Substitutions in a minibinder against an HpcH/HpaI aldolase family protein

The target, an HpcH/HpaI aldolase family protein from Bacillales: MGYDLLDVFRDDSPVPIVRVSYDPSSIQKALDRGALGIQVPMVNRKEDAERAVEMAKFPPLGTRGAAYSHRAARFGTVKGKAFLDQSDEHILVIPHIETMEAATIFKEIMDVDGIDLAFLGTTDLLVNMNYKEEGPKHPEVQKVVDGLYEIARENHYKIGTVAGDAESAQKAFDKGADYVGIIAVSVMLKAFKDVREESQKKLGEKV

The starting binder, 75 residues long: SLHLIMASAYVNVSDKAFDLAFELMMVGAEIFIAEDKGEDTTELEKRFNELLAELVEQLEKDGLDAEAEIQYFFN

Backbone model:
């Protein structure tokens, strides 16, 4: 029995997870720059999950390009090399579940060796289900989401989702989420608007 | 159970913009954690705003619509 990577992180320490494109260079860039996990879109079949794991791991476990690692060139010290040697054991590979196709075969995806947890992309899922106008609270969207949580509970799969504040995060944890993405769009957009307004004030004050 | 606090970012920008966005995500996560603990966030918020301003400037220097990229980047 292997040691679960999630057991080595304390609850109050952030784990840097990066959402990537479904390709080797996007995955390599994120991991080489310090991501401890990747959220991988376009996983709709078991084979997609298998390839995502292959792209994220160094040989012999996968095909991640060690020769192209900027980290190895920059961290040719003992610390940098030790981190590279441990990368395959500590990297979370997290498929987005964002289509009905993926949801239908959720167990097959999660049973792939090297898949650690799933991210529920409810916004993209509802668009895939043709409920864009109705939104995330549509009963059929909620039924699918609830079903995924039930499957995860029954099979001890881990689930992540996004929340915009502590209350929403607690509700997600109460429902069964194992991690919650902190950086919600609303928080970032509010901060962006504040910076833009300050810049516009300074511009308007110029002589 | 284990509760992970994470930041999310896309990698499809210039290397400099990516590095700024990555640091911004980590500081944002630290703010959420500090707020949850009832700790003072003044210095973290100052750093967050400085990084955000640098990211906006870098994205515009790269010829991108900064608001659109930030919305896409953190959505």

The site includes target strands around V15 to R19 and Y179 to I182, a basic patch at K29 and R33, and a helix bearing nonpolar M188 and F192. The binder meets it with one strand and three helices. All structures and binding effects here are computed, not measured, and may be mistaken.

Each mutant is made from the best design so far and compared with it. Below, residues belong to the binder unless identified as the target's.

If the starting design acquires E23D, G28F and A29G, which direction does binding move?

Prediction: Upward, most likely. In the first helix, G28 only grazes target I183, whereas F28 lies against target A184, V187 and M188. D23 forms a salt bridge to target R71 where E23 has no lasting partner, and position 29 brushes target P14 either way. Covering a nonpolar patch and pairing charges could both help, but their effects cannot be separated. All three substitutions carry forward.

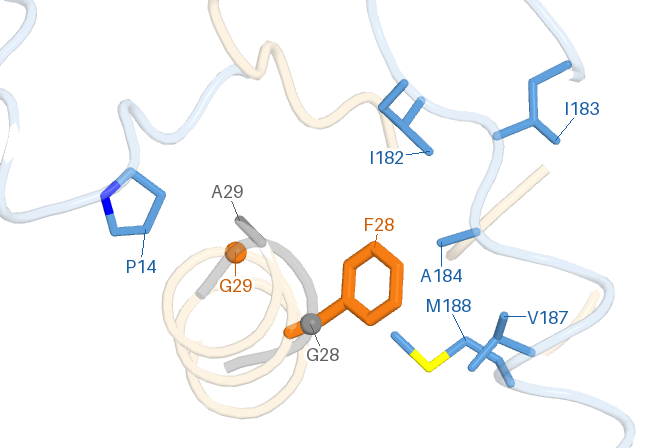
G28F and A29G near target P14, A184, V187 and M188, with old side chains gray, new ones orange and target residues blue. Each close-up shows one of several predicted models, with close polar atoms joined by dashes; some don't hold up in repeat predictions, and the text doesn't count them.

Does H3R favour binding or disfavour it?

Prediction: Neither, it seems. On the strand, H3 rests against target Y179, while arginine only skims target F9 and V180. The histidine's packing appears dispensable here, but the mutant offers no advantage and is not kept.

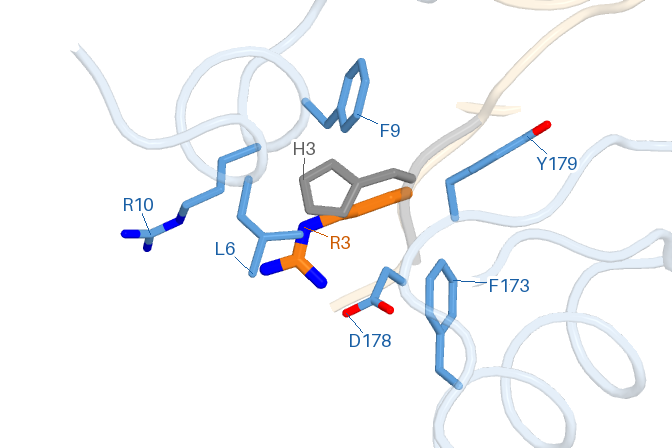
H3R near target F9, F173 and Y179.

Does E30T do anything to binding at all?

Prediction: Not really, it is neutral. E30, in the first helix, leans on target P14, which the shorter threonine hardly reaches. D15 also loses its salt bridge to target K29, suggesting that neither contact is essential. E30 stays.

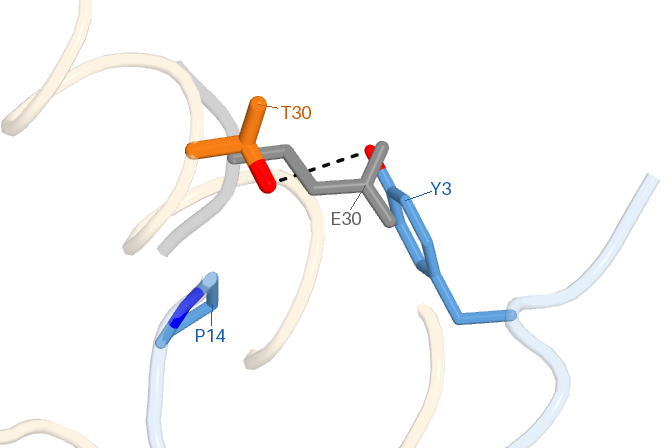
E30T near target Y3 and P14.

Suppose the best design so far acquires D15S. Which way does binding go?

Prediction: Downward, most likely. D15, in the first helix, forms salt bridges with target K29 and R33. With serine, the binder cannot be placed reliably. A small neutral side chain presumably fails to complement this positive patch, so D15 stays.

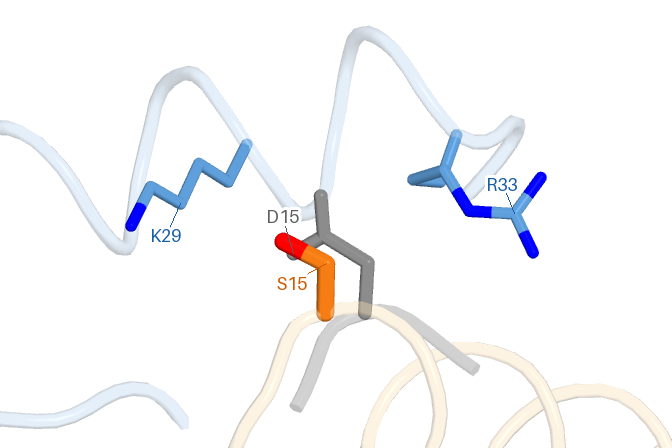
D15S near target K29 and R33.

Do F22Y, F32I and I33Y together favour binding or disfavour it?

Prediction: They disfavour it. All lie in the first helix. F22 nestles among target P16, V18, R33, G34, A35 and R71; F32 meets target I182; and I33 covers target D12 to P14. The mutant's placement is uncertain, so the contacts cannot show which change in shape or polarity is responsible. None is kept.

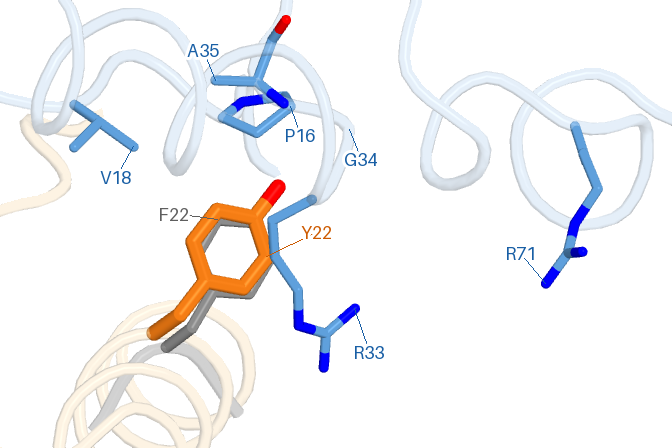
F22Y among target P16, V18, R33 and A35.

Does combining F18W, F22M and D23E do anything to binding?

Prediction: Yes, it weakens it. In the first helix, F18 contacts target K29, A30 and R33. Tryptophan trades target K29 for target V18 and hydrogen bonds to the backbone of target R33. M22 retains only target P16 and V18, E23 loses the bridge to target R71, and D15 loses its bridge to target K29. These losses plausibly outweigh the new contacts, and the mutant is dropped.

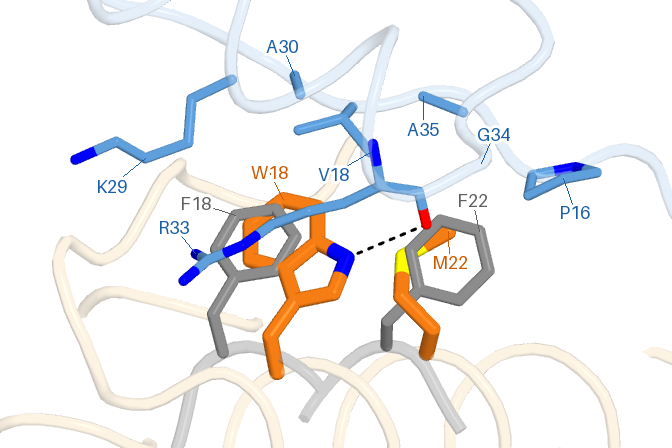
F22M and F18W near target P16, V18, K29 and R33.

With F22D alone, which direction does binding move?

Prediction: Sharply downward, most likely. The ring that sits against target P16, V18, G34 and A35 gives way to a short, charged side chain, and no dependable binding arrangement emerges. Aspartate probably leaves space unfilled and is costly to strip of water on this largely nonpolar surface. F22 stays.

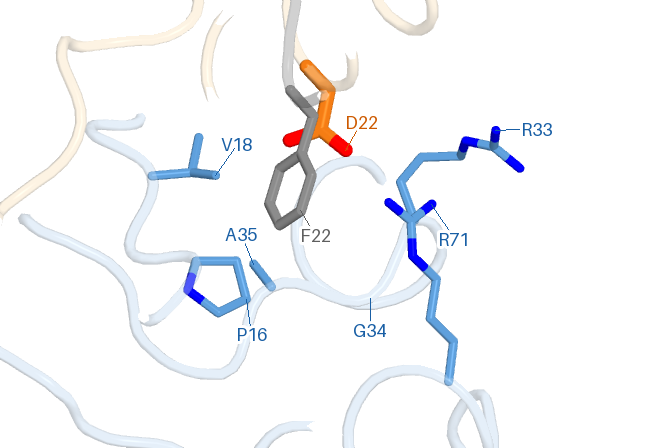
F22D among target P16, V18, G34 and A35.

Do L2F, S8Y and K37D favour binding or disfavour it?

Prediction: Neither, it seems. Near the N terminus, L2 trades packing against target V180 for a glancing touch on target F9. On the strand, S8's backbone hydrogen bond to target R19 gives way to faint contact with target I17 and R19. In the first helix, K37's salt bridge to target D12 becomes a meeting of like charges. The contacts do not explain why this is tolerated. None carries forward.

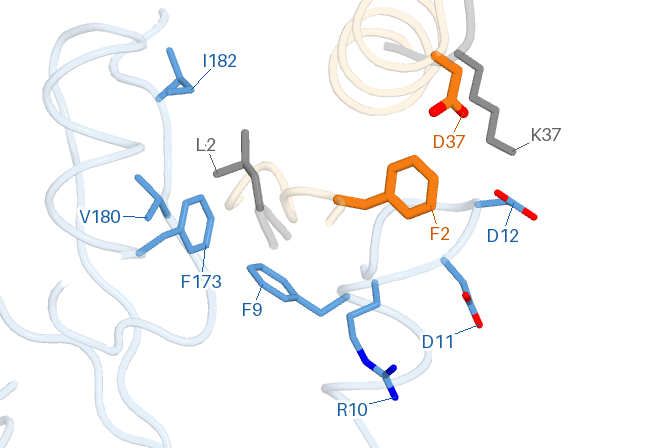
L2F and K37D near target F9, D12 and V180.

Does D15L have any effect on binding?

Prediction: Yes, it weakens it. Leucine cannot replace the salt bridges to target K29 and R33, and the binder's position becomes uncertain. Since polar serine and nonpolar leucine both fall short, negative charge is the likely requirement. D15 stays.

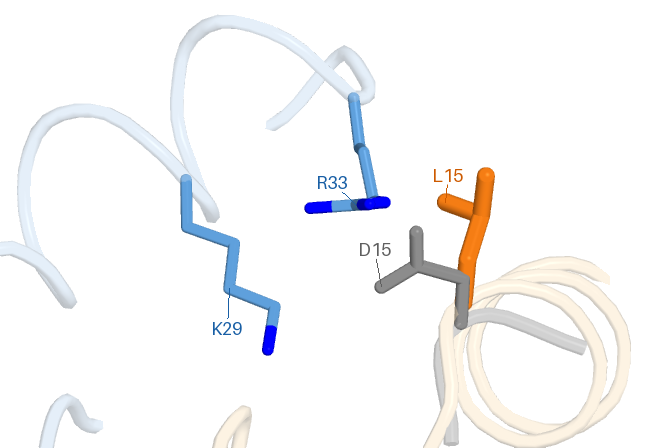
D15L near target K29 and R33.

If the best design so far takes on F22Q, K37H and N75D, where does binding go?

Prediction: Downward, most likely. The substitutions replace the ring beside target P16, the lysine paired with target D12, and the terminal asparagine against target V185. The new contacts cannot be modelled reliably. Given F22D, losing the ring is a reasonable suspect, though it is not isolated here. The mutant is set aside.

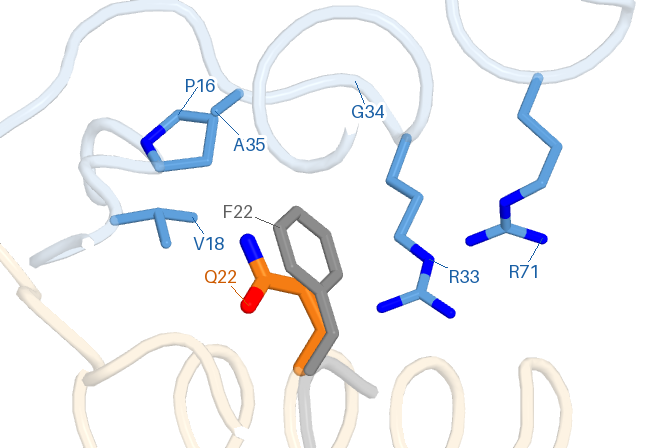
F22Q among target P16, V18, G34 and A35.

Do L4N, F18Y and E67D favour binding or disfavour it?

Prediction: They disfavour it. Strand position 4 touches the target only lightly either way, and Y18 loses F18's contact with target A30. In the third helix, D67 stays against target F192 and adds a salt bridge to target R196. Elsewhere, L24 and I70 lose target M188, and F28 loses target V187. Looser nonpolar packing may outweigh the added bridge. None is kept.

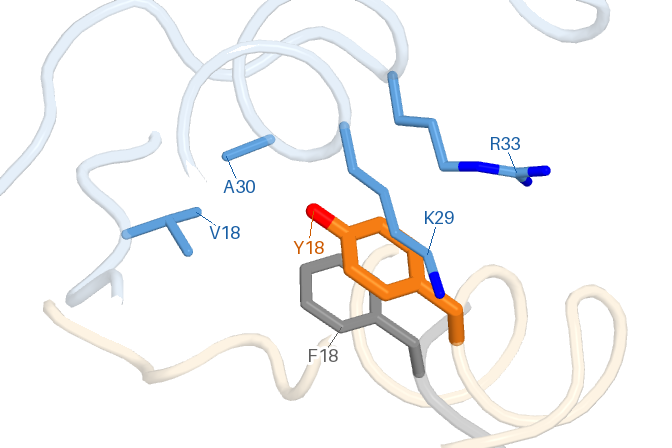
F18Y near target K29, A30 and R33.

Does S8M do anything to binding at all?

Prediction: Yes, it strengthens it greatly. M8 keeps serine's backbone hydrogen bond to target R19, adds one to target I17, and lays its side chain on target V18, which F22 relinquishes. L4 and M6 gain backbone bonds to target V15. A flexible nonpolar side chain seems to help the two strands zip together, which the bulkier tyrosine does not achieve in its triple mutant. S8M carries forward.

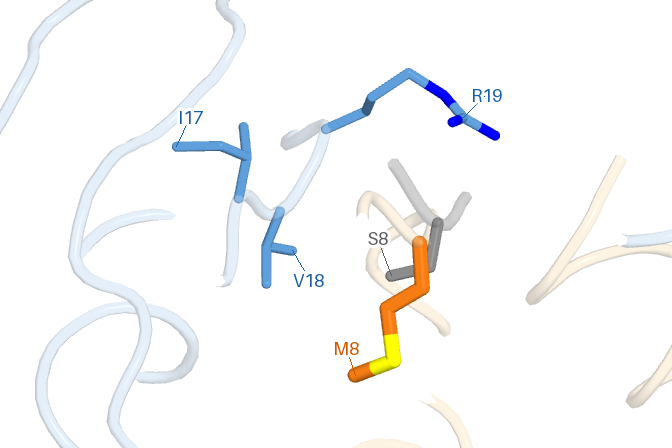
S8M beside target I17, V18 and R19.

Suppose E67V is added. Which direction does binding move?

Prediction: Probably nowhere; it stays flat. Glutamate and valine both touch target F192 from the third helix, so that contact apparently needs no charge. Nearby changes may cancel: Q71 gains target L189, for example, while E60 loses its salt bridge to target R196. E67 stays.

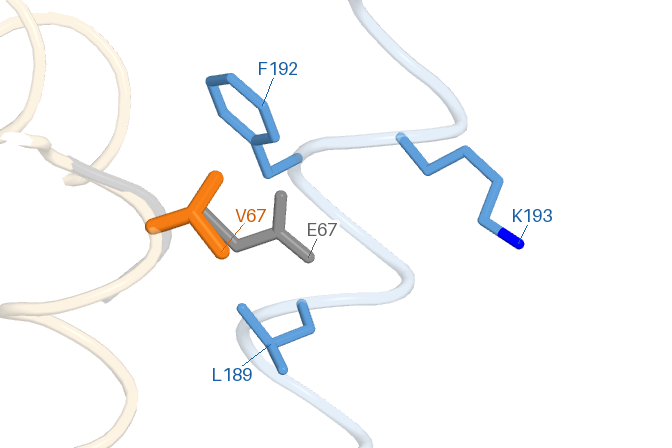
E67V near target L189, F192 and K193.

Does L2P favour binding or disfavour it?

Prediction: It favours it. Both residues rest on target F173, while H3 gains packing against target Y179 and I5 loses it against target V15. These contacts give no clear explanation, but proline's restricted backbone may steady the entry into the strand. L2P carries forward.

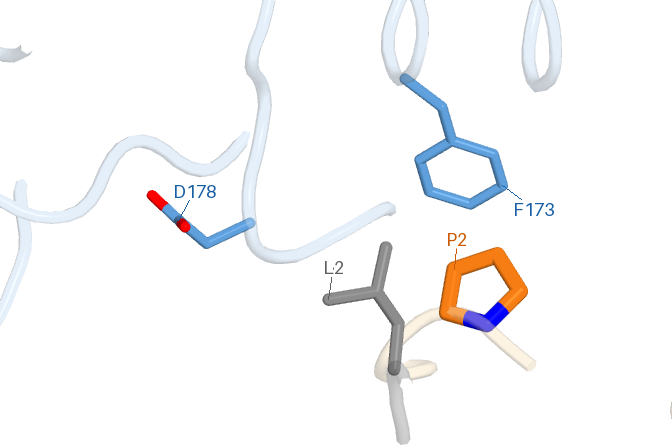
L2P near target F173 and D178.

Does L4M make any difference to binding?

Prediction: Yes, it weakens it. Methionine keeps leucine's contacts with target P14 and I182 and the backbone bond to target V15, but loses target F9. Neighbouring H3 and I5 lose their backbone bonds to target V180. Leucine's branched shape may seat the strand better, and L4 stays.

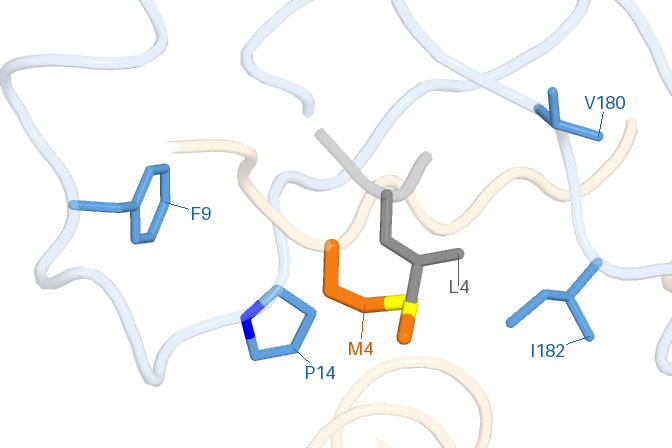
L4M among target F9, P14, V180 and I182.

If the best design so far acquires A7Y, which way does binding move?

Prediction: Downward, most likely. On the strand, A7 sits against target I17. Tyrosine instead reaches target R19 and Q39, hydrogen bonding to the arginine. The added contacts do not explain the decline, though a large ring may be awkward to fit where a methyl group suffices. A7 stays.

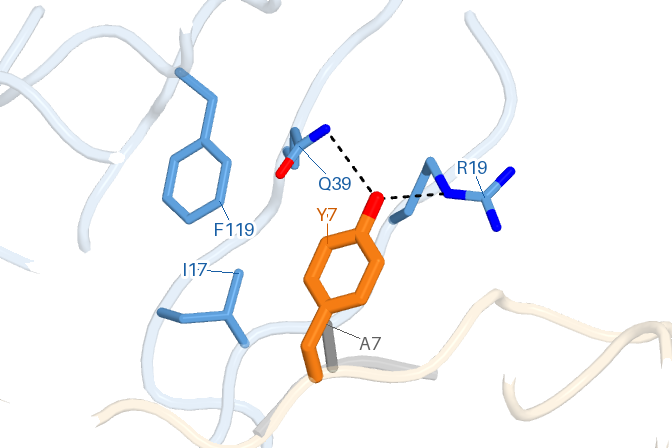
A7Y near target I17, R19, Q39 and F119.

The best design overall carries L2P, S8M, E23D, G28F and A29G, and is predicted to bind far better than the start. Its sequence: SPHLIMAMAYVNVSDKAFDLAFDLMMVFGEIFIAEDKGEDTTELEKRFNELLAELVEQLEKDGLDAEAEIQYFFN

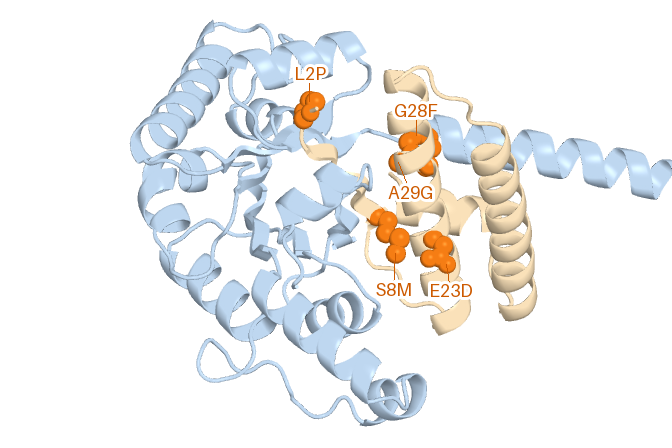
The whole final complex, with the target pale blue, the binder pale orange and side chains that differ from the start as orange spheres.

Against this target, the predictions favour a binder strand whose backbone pairs with target V15, I17, R19 and V180. They prefer proline leading into it at position 2, leucine over methionine at 4, alanine over tyrosine at 7, and especially methionine at 8, against target V18.

In the first helix, they favour a negative charge at 15 near target R33, and phenylalanine at 22 against target P16, G34 and A35. F28 covers target A184, V187 and M188, though its predicted benefit is seen only together with D23 and G29. F48, V56, I70 and F74 extend the modelled nonpolar coverage of that target helix but are untested. Positions 3, 30 and 67 tolerate the replacements tried.

The predictions argue against removing the charge at 15, loosening the strand pairing and, most of all, putting an acidic side chain in place of the ring at 22.